The target is AP complex subunit sigma, from Euteleostomi.

Target sequence: MQFMLLFSRQGKLRLQKWYVPLSDKEKKKITRELVQTMLAQKPKMCSFLEWCDLKIVYKRYASLYFCCAIEDQDNELITLEIIHRYVELLDKYFGSVSNSSIVF

Starting nanobody, numbered sequentially along the chain: QVQLVESGGGLVQAGGSLRLSCAASGSISKIPKMGWYRQAPGKQREVVATSLSNGGTDYADSVKGRFTISRDNDKNTVDLQMNNLKPEDTADYYCRALVLLPSARLAYYWGQGTQVTVSS

Predicted starting complex, target first:
């Protein structure tokens, strides 16, 4: 796993977690381009996307998107389960993640 | 326009040691992640070890305590010191890098591979 992002349908970043060392400027540019790509496609509840040689696994929660950039050898279904477990944890400690009112 | 070149493979007796090296060249802004993968005949390619540019490392359970990954961020190289080699370590070894290009695009690159054969 390279990174995880949580953002609104308007493109507002709510949460980011990075597993590769990049500068804040580099993270912002990658995030902006990925978010715009995802918002430009047809709405789906969950899907798999290839973007900039990265495999993107994402799921839509109410008006939020949660996405992970994974490696070729990673399992997409296990990644969706990780997303689900992460959302449950956020709901438990910070309120509903399925609601667009969550801000970090 | 990015190339990864491996070296250091060969034939070695069980219990012996080898050092693999990989050099990245071309149009590169930085390399956040470099690592070694291997593929034995008839098996899937597996991760052996990875190194982050900030010093983080990770190893497959089968090689922990025997293999050591190291990198030189200035030379864009990653090495794999393989000690106490076993016949099960026989495989093609591939360097892989996650590269940040000058265009701010992330991309993966593979080397062509180097063969390691461990005889009993």

All structures and binding outcomes here are computed predictions, not measurements.

## Design 1: A104I and Y108A

A104I with Y108A is predicted to improve binding, and this becomes the working design. In CDR3, isoleucine keeps alanine's contact with target K29 and also reaches E26. Trimming the tyrosine gives up a hydrogen bond to target Q2 and packing against L54 and E71. Meanwhile, binder L98 gains contact with target Q2, and binder S103 forms a backbone hydrogen bond with target K29. The loop may fit better overall, though neither substitution can be credited alone.

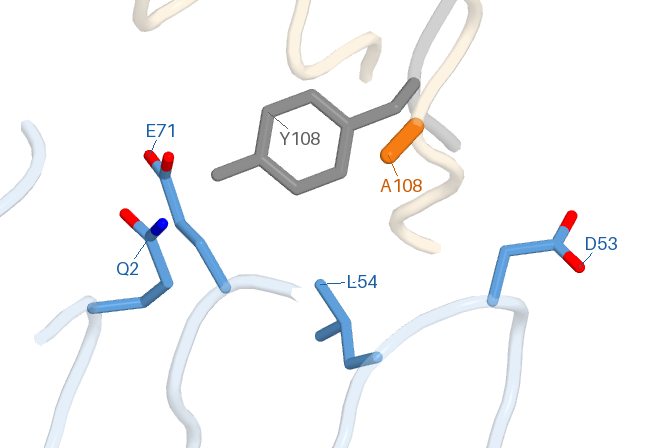
Y108A near target Q2, D53, L54 and E71, with the old side chain gray, the new one orange and target residues blue. Here and below, any dashes link polar atoms that lie close in one sampled model; the text counts only contacts that most of the models share.

## Design 2: K33H and A108H

The calculation disfavors K33H with A108H. Binder K33, in CDR1, loses its salt bridge to target E71, and the nanobody sits differently, with H33 against target P21 and L22 and hydrogen-bonded to E26. Binder H108 restores a hydrogen bond to target Q2, which apparently does not compensate.

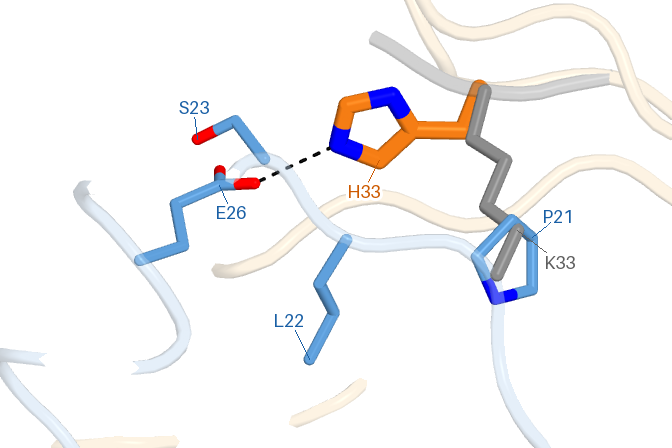
K33H with target P21, L22, S23 and E26.

## Design 3: L52E and L106R

L52E with L106R is expected to reduce affinity sharply, and no reliable complex emerges. In the working design, CDR2's L52 rests on target P21, while CDR3's L106 lies against target L22, I30 and L54. These are nonpolar partners, probably ill suited to charged side chains.

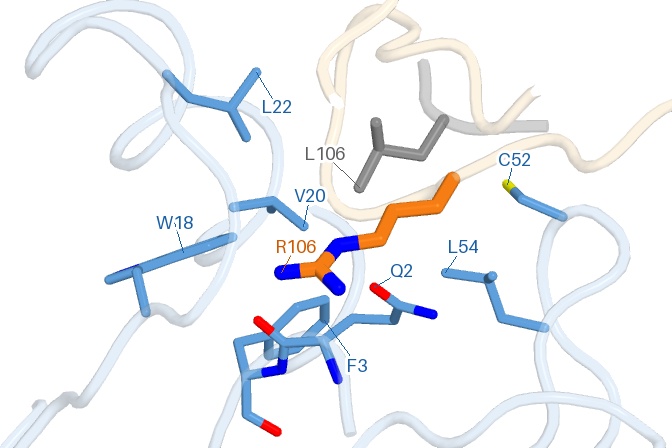
L106R among target residues including F3, L22 and L54.

## Design 4: L52Y and L100D

Combining L52Y and L100D is far inferior by the score, leaving the nanobody's placement uncertain. Binder L100 had touched target L22 and E26, so aspartate may both sacrifice packing and repel the glutamate. Tyrosine may also fit target P21 less neatly than leucine.

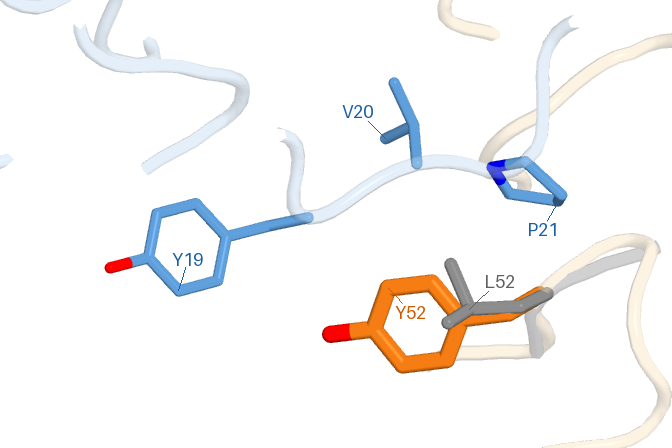
L52Y beside target Y19, V20 and P21.

## Design 5: L100F and I104M

L100F plus I104M is predicted to impair binding severely. The original CDR3 side chains together cover target L22, E26 and K29, whereas the variant has no dependable binding mode. Both replacements are hydrophobic, which suggests that shape matters here too.

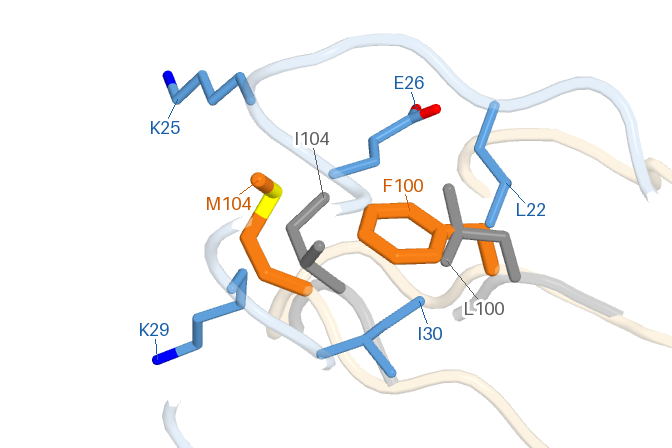
L100F and I104M with target L22, K25, E26, K29 and I30.

## Design 6: N54V and L100S

N54V with L100S is strongly disfavored by the calculation. Binder N54 had rested against target P21, and serine is probably too short to replace leucine against target L22 and E26. The complex is too uncertain to confirm this.

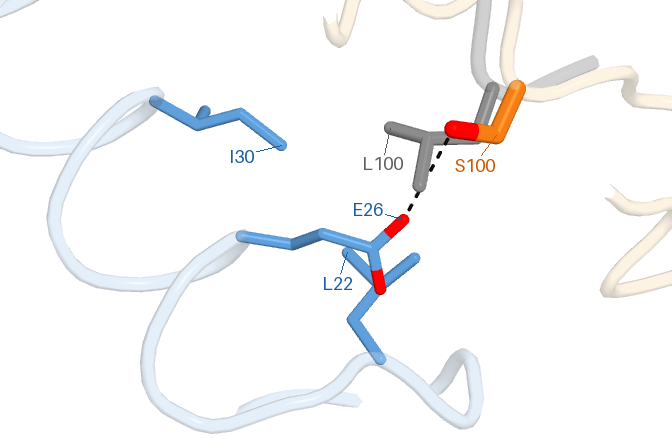
L100S near target L22, E26 and I30.

## Design 7: S103I and L106A

A large drop in affinity is expected from S103I with L106A, and the nanobody finds no convincing position. Alanine removes most of the side chain that met target L22, I30 and L54. Branched isoleucine could also disturb the loop where binder S103 made its backbone hydrogen bond with target K29.

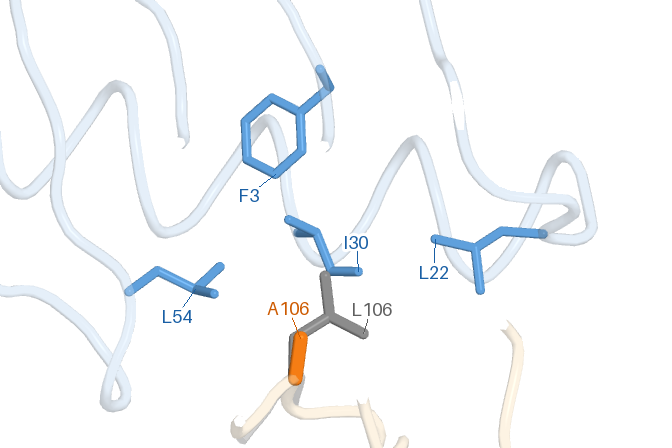
L106A with target F3, L22, I30 and L54.

## Design 8: K30R and R96H

K30R with R96H is expected to enhance affinity, and both join the working design. In CDR1, arginine retains lysine's salt bridge to target E26 and adds a hydrogen bond to the backbone of target P21, as its broad charged group can engage several partners. At the base of CDR3, histidine trades a salt bridge with target D72 for a hydrogen bond to E71. Framework Y37 shifts its hydrogen bond from target E71 to Q73. Either substitution could be responsible for the gain.

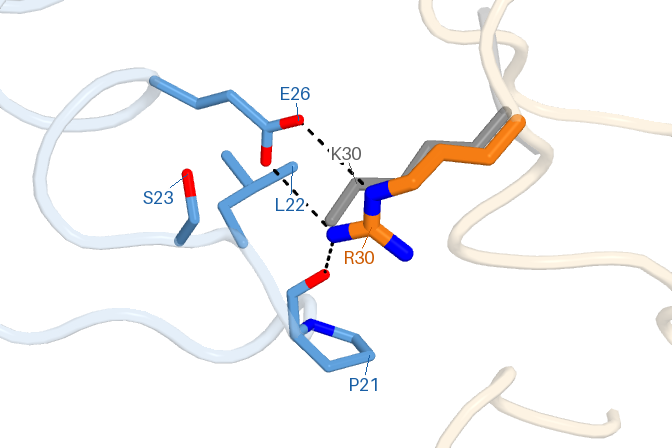
K30R alongside target P21, L22, S23 and E26.

## Design 9: K33R and R105A

By the score, K33R with R105A is far inferior to the updated working design, and it yields no trustworthy complex. Arginine preserves the charge but perhaps not the geometry of lysine's salt bridge to target E71. Alanine removes the long side chain that lay against target C52.

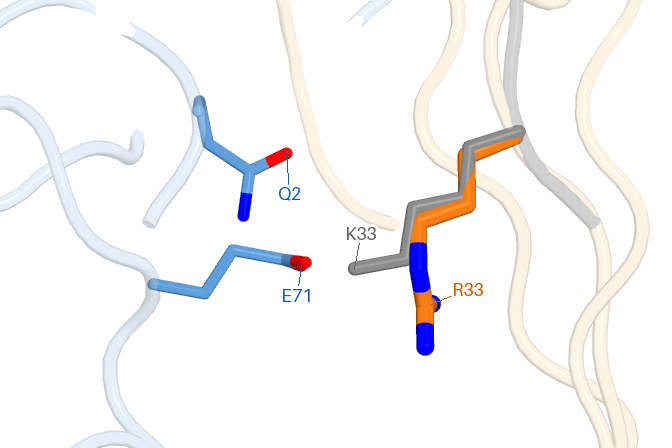
K33R near target Q2 and E71.

## Design 10: K33R and A107E

Paired with A107E, K33R is again predicted to impair binding greatly, with no clear placement. Binder A107 only grazed target C52 and D53, and a glutamate there might repel that aspartate. Suspicion falls on the shared K33R, although it is never tested alone.

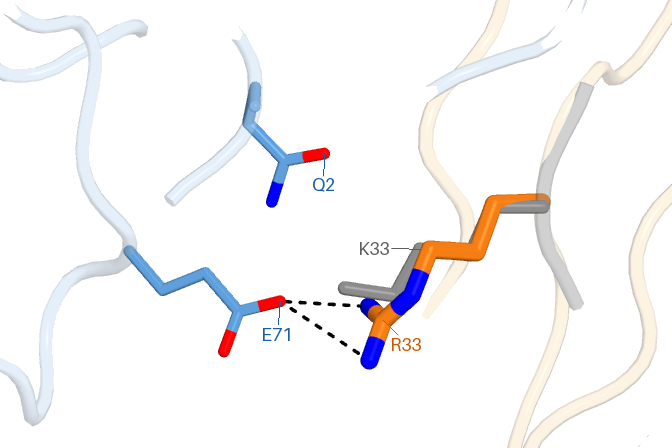
K33R with target Q2 and E71.

## Design 11: K33Y and S103W

The calculation heavily disfavors K33Y with S103W and cannot settle on a complex. Neutral tyrosine cannot reproduce the salt bridge to target E71, and tryptophan may crowd the loop where serine met target K29.

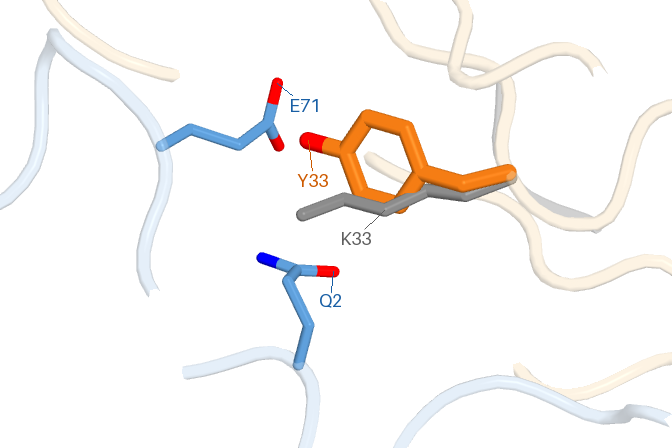
K33Y beside target Q2 and E71.

## Design 12: G56T and V99A

G56T with V99A is superior by the score, and both are carried forward. Neither position, in CDR2 and CDR3 respectively, holds a consistent target contact before or after. Elsewhere, binder A108 gains a backbone hydrogen bond with target D53, while binder L106 leaves target L54. An effect on loop shape is possible, but the contacts do not clearly explain the gain.

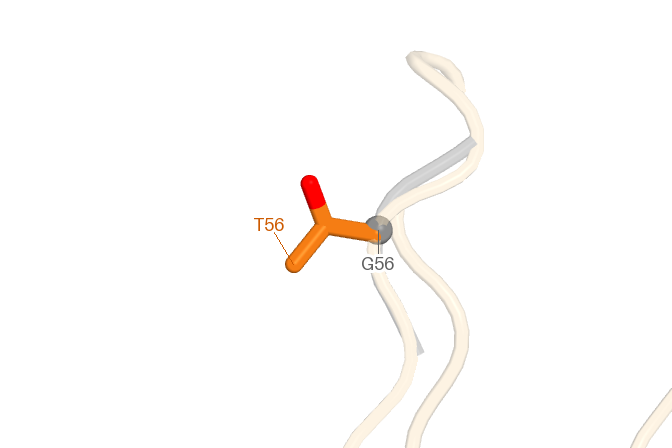
G56T, with no target residue close enough to draw.

## Design 13: R30S and I104S

R30S with I104S is expected to reduce affinity. Binder S30 merely brushes target E26, losing arginine's salt bridge and its hydrogen bond to target P21. Binder S104 still touches target K29 but no longer E26, and the neighboring S103 loses its backbone hydrogen bond. The hold on this target helix appears to loosen.

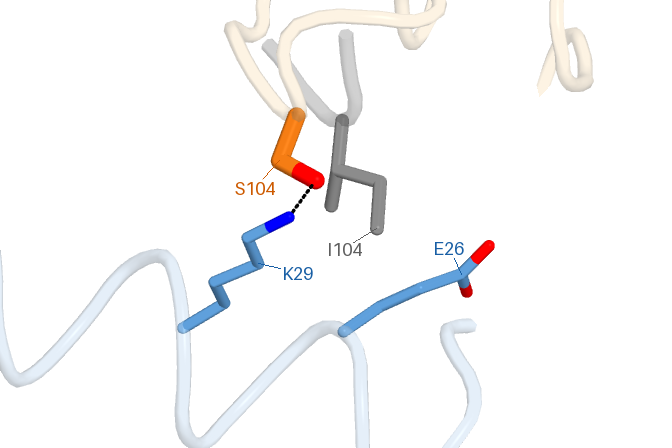
I104S with target E26 and K29.

## Design 14: L52M and H96F

L52M with H96F is far inferior by the score. Methionine keeps leucine's contact with target P21, but phenylalanine cannot make histidine's hydrogen bond to target E71 and only skims Q2. The backbone bond between binder A108 and target D53 also disappears. Lost polar contacts are a plausible cause, though methionine may contribute.

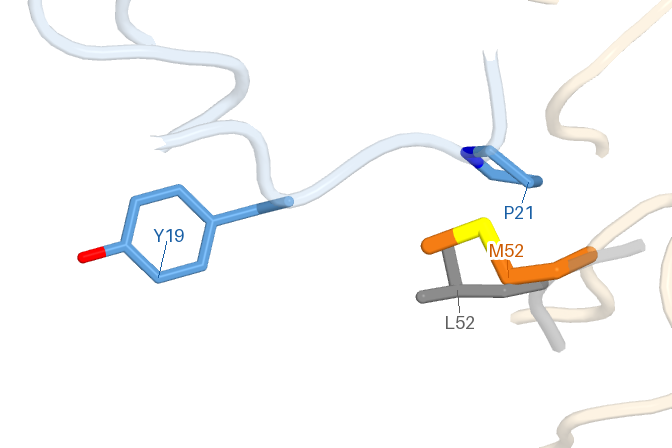
L52M near target Y19 and P21.

## Design 15: P32T and H96N

P32T and H96N together are predicted to impair binding substantially. CDR1's proline sat against target P21 and L22, which threonine hardly reaches. Asparagine loses the hydrogen bond to target E71 and finds no lasting partner, suggesting that polarity alone is insufficient at binder position 96.

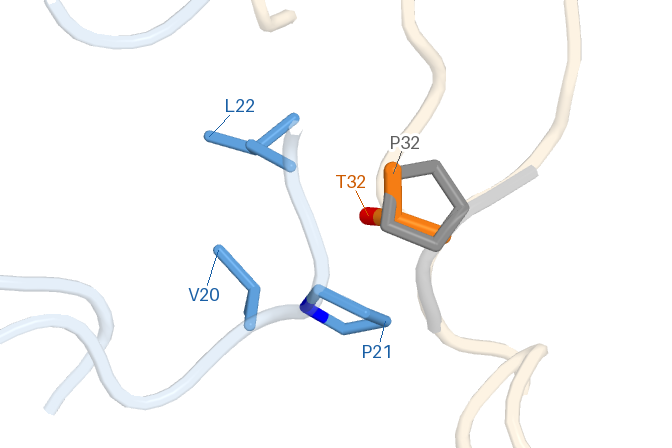
P32T beside target V20, P21 and L22.

## Design 16: L100R and I104Q

L100R with I104Q is strongly disfavored by the calculation, with no credible bound arrangement. Arginine near target E26 might look attractive, but leucine and isoleucine probably use the carbon stems of target E26 and K29 as a packing surface. Charged target residues do not always call for polar partners.

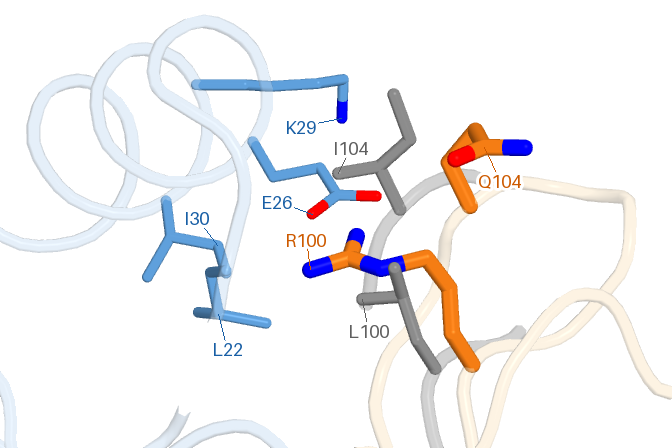
L100R and I104Q with target L22, E26, K29 and I30.

## Design 17: S53R and N54S

Affinity is expected to fall steeply with S53R and N54S. Binder S53 lay at the edge of target P21, while binder N54 pressed against it. Adding bulk at one position and trimming the next may spoil that fit, but the new contacts cannot be reliably assigned.

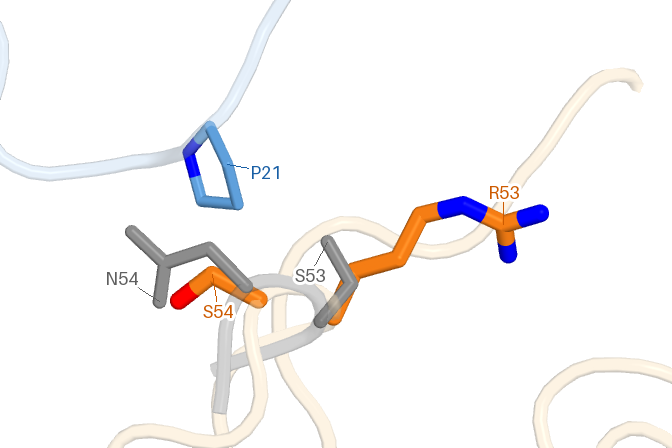
S53R and N54S near target P21.

## Design 18: R30S and I104A

R30S with I104A is predicted to impair binding severely. Serine hydrogen-bonds to target E26 in place of the salt bridge, and alanine touches only target K29. Binder S103 and A108 lose their backbone hydrogen bonds. Design 13 differs only in having serine at 104 and suffers less, so hydrophobicity alone cannot explain this position.

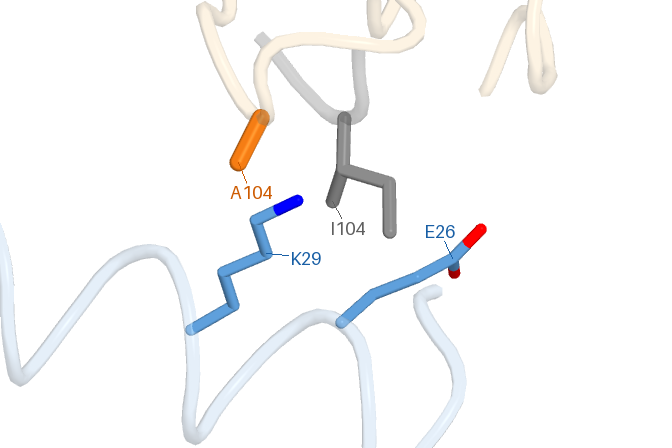
I104A with target E26 and K29.

## Design 19: L98M and S103A

L98M with S103A is markedly inferior by the score, a large setback. Locally little seems harmed, since methionine keeps target Q2 and adds L54, while alanine preserves the backbone bond with target K29. The cost may lie farther away, where binder H96 and A108 lose their hydrogen bonds to target E71 and D53.

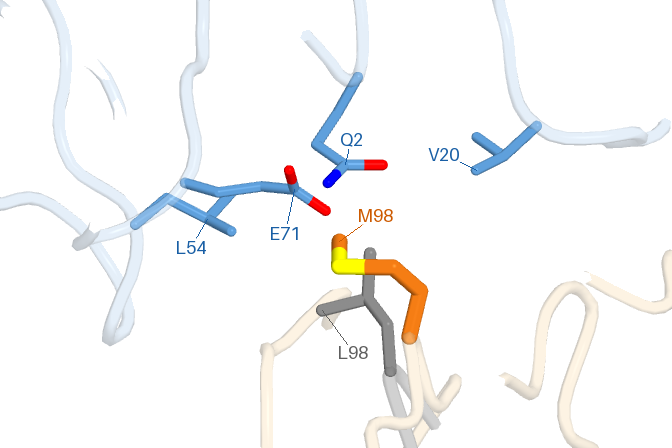
L98M among target Q2, V20, L54 and E71.

## The final design and what this target wants

Design 12 is the best overall, carrying K30R, G56T, R96H, V99A, A104I and Y108A. It is far superior to the starting nanobody by the score, with moderate confidence in its predicted interface.

Final sequence: QVQLVESGGGLVQAGGSLRLSCAASGSISRIPKMGWYRQAPGKQREVVATSLSNGTTDYADSVKGRFTISRDNDKNTVDLQMNNLKPEDTADYYCHALALLPSIRLAAYWGQGTQVTVSS

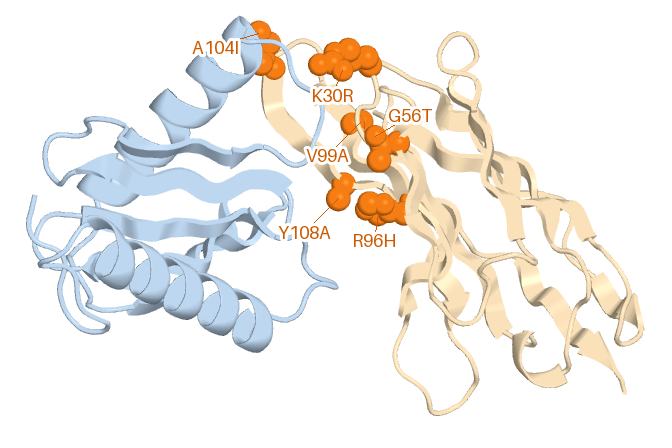
The final complex, with the target pale blue, the binder pale orange and side chains that differ from the start as orange spheres.

Because substitutions came in pairs, preferences at single positions are inferences. Against the target helix bearing E26, K29 and I30, the predictions favor the binder's aliphatic L100, I104 and L106, with R30 supplying a salt bridge. Around target P21, they favor keeping binder P32, L52 and N54 for packing. Target E71 is best served by a lysine at binder position 33 and a hydrogen-bonding histidine at 96. The binder's small S103 and A108 accompany backbone hydrogen bonds with target K29 and D53.

The predictions disfavor designs that put charge at binder positions 52, 100 or 106, shorten the side chains facing the helix, or replace K33. Even conservative swaps deserve caution, since this surface appears to select for shape as well as chemistry.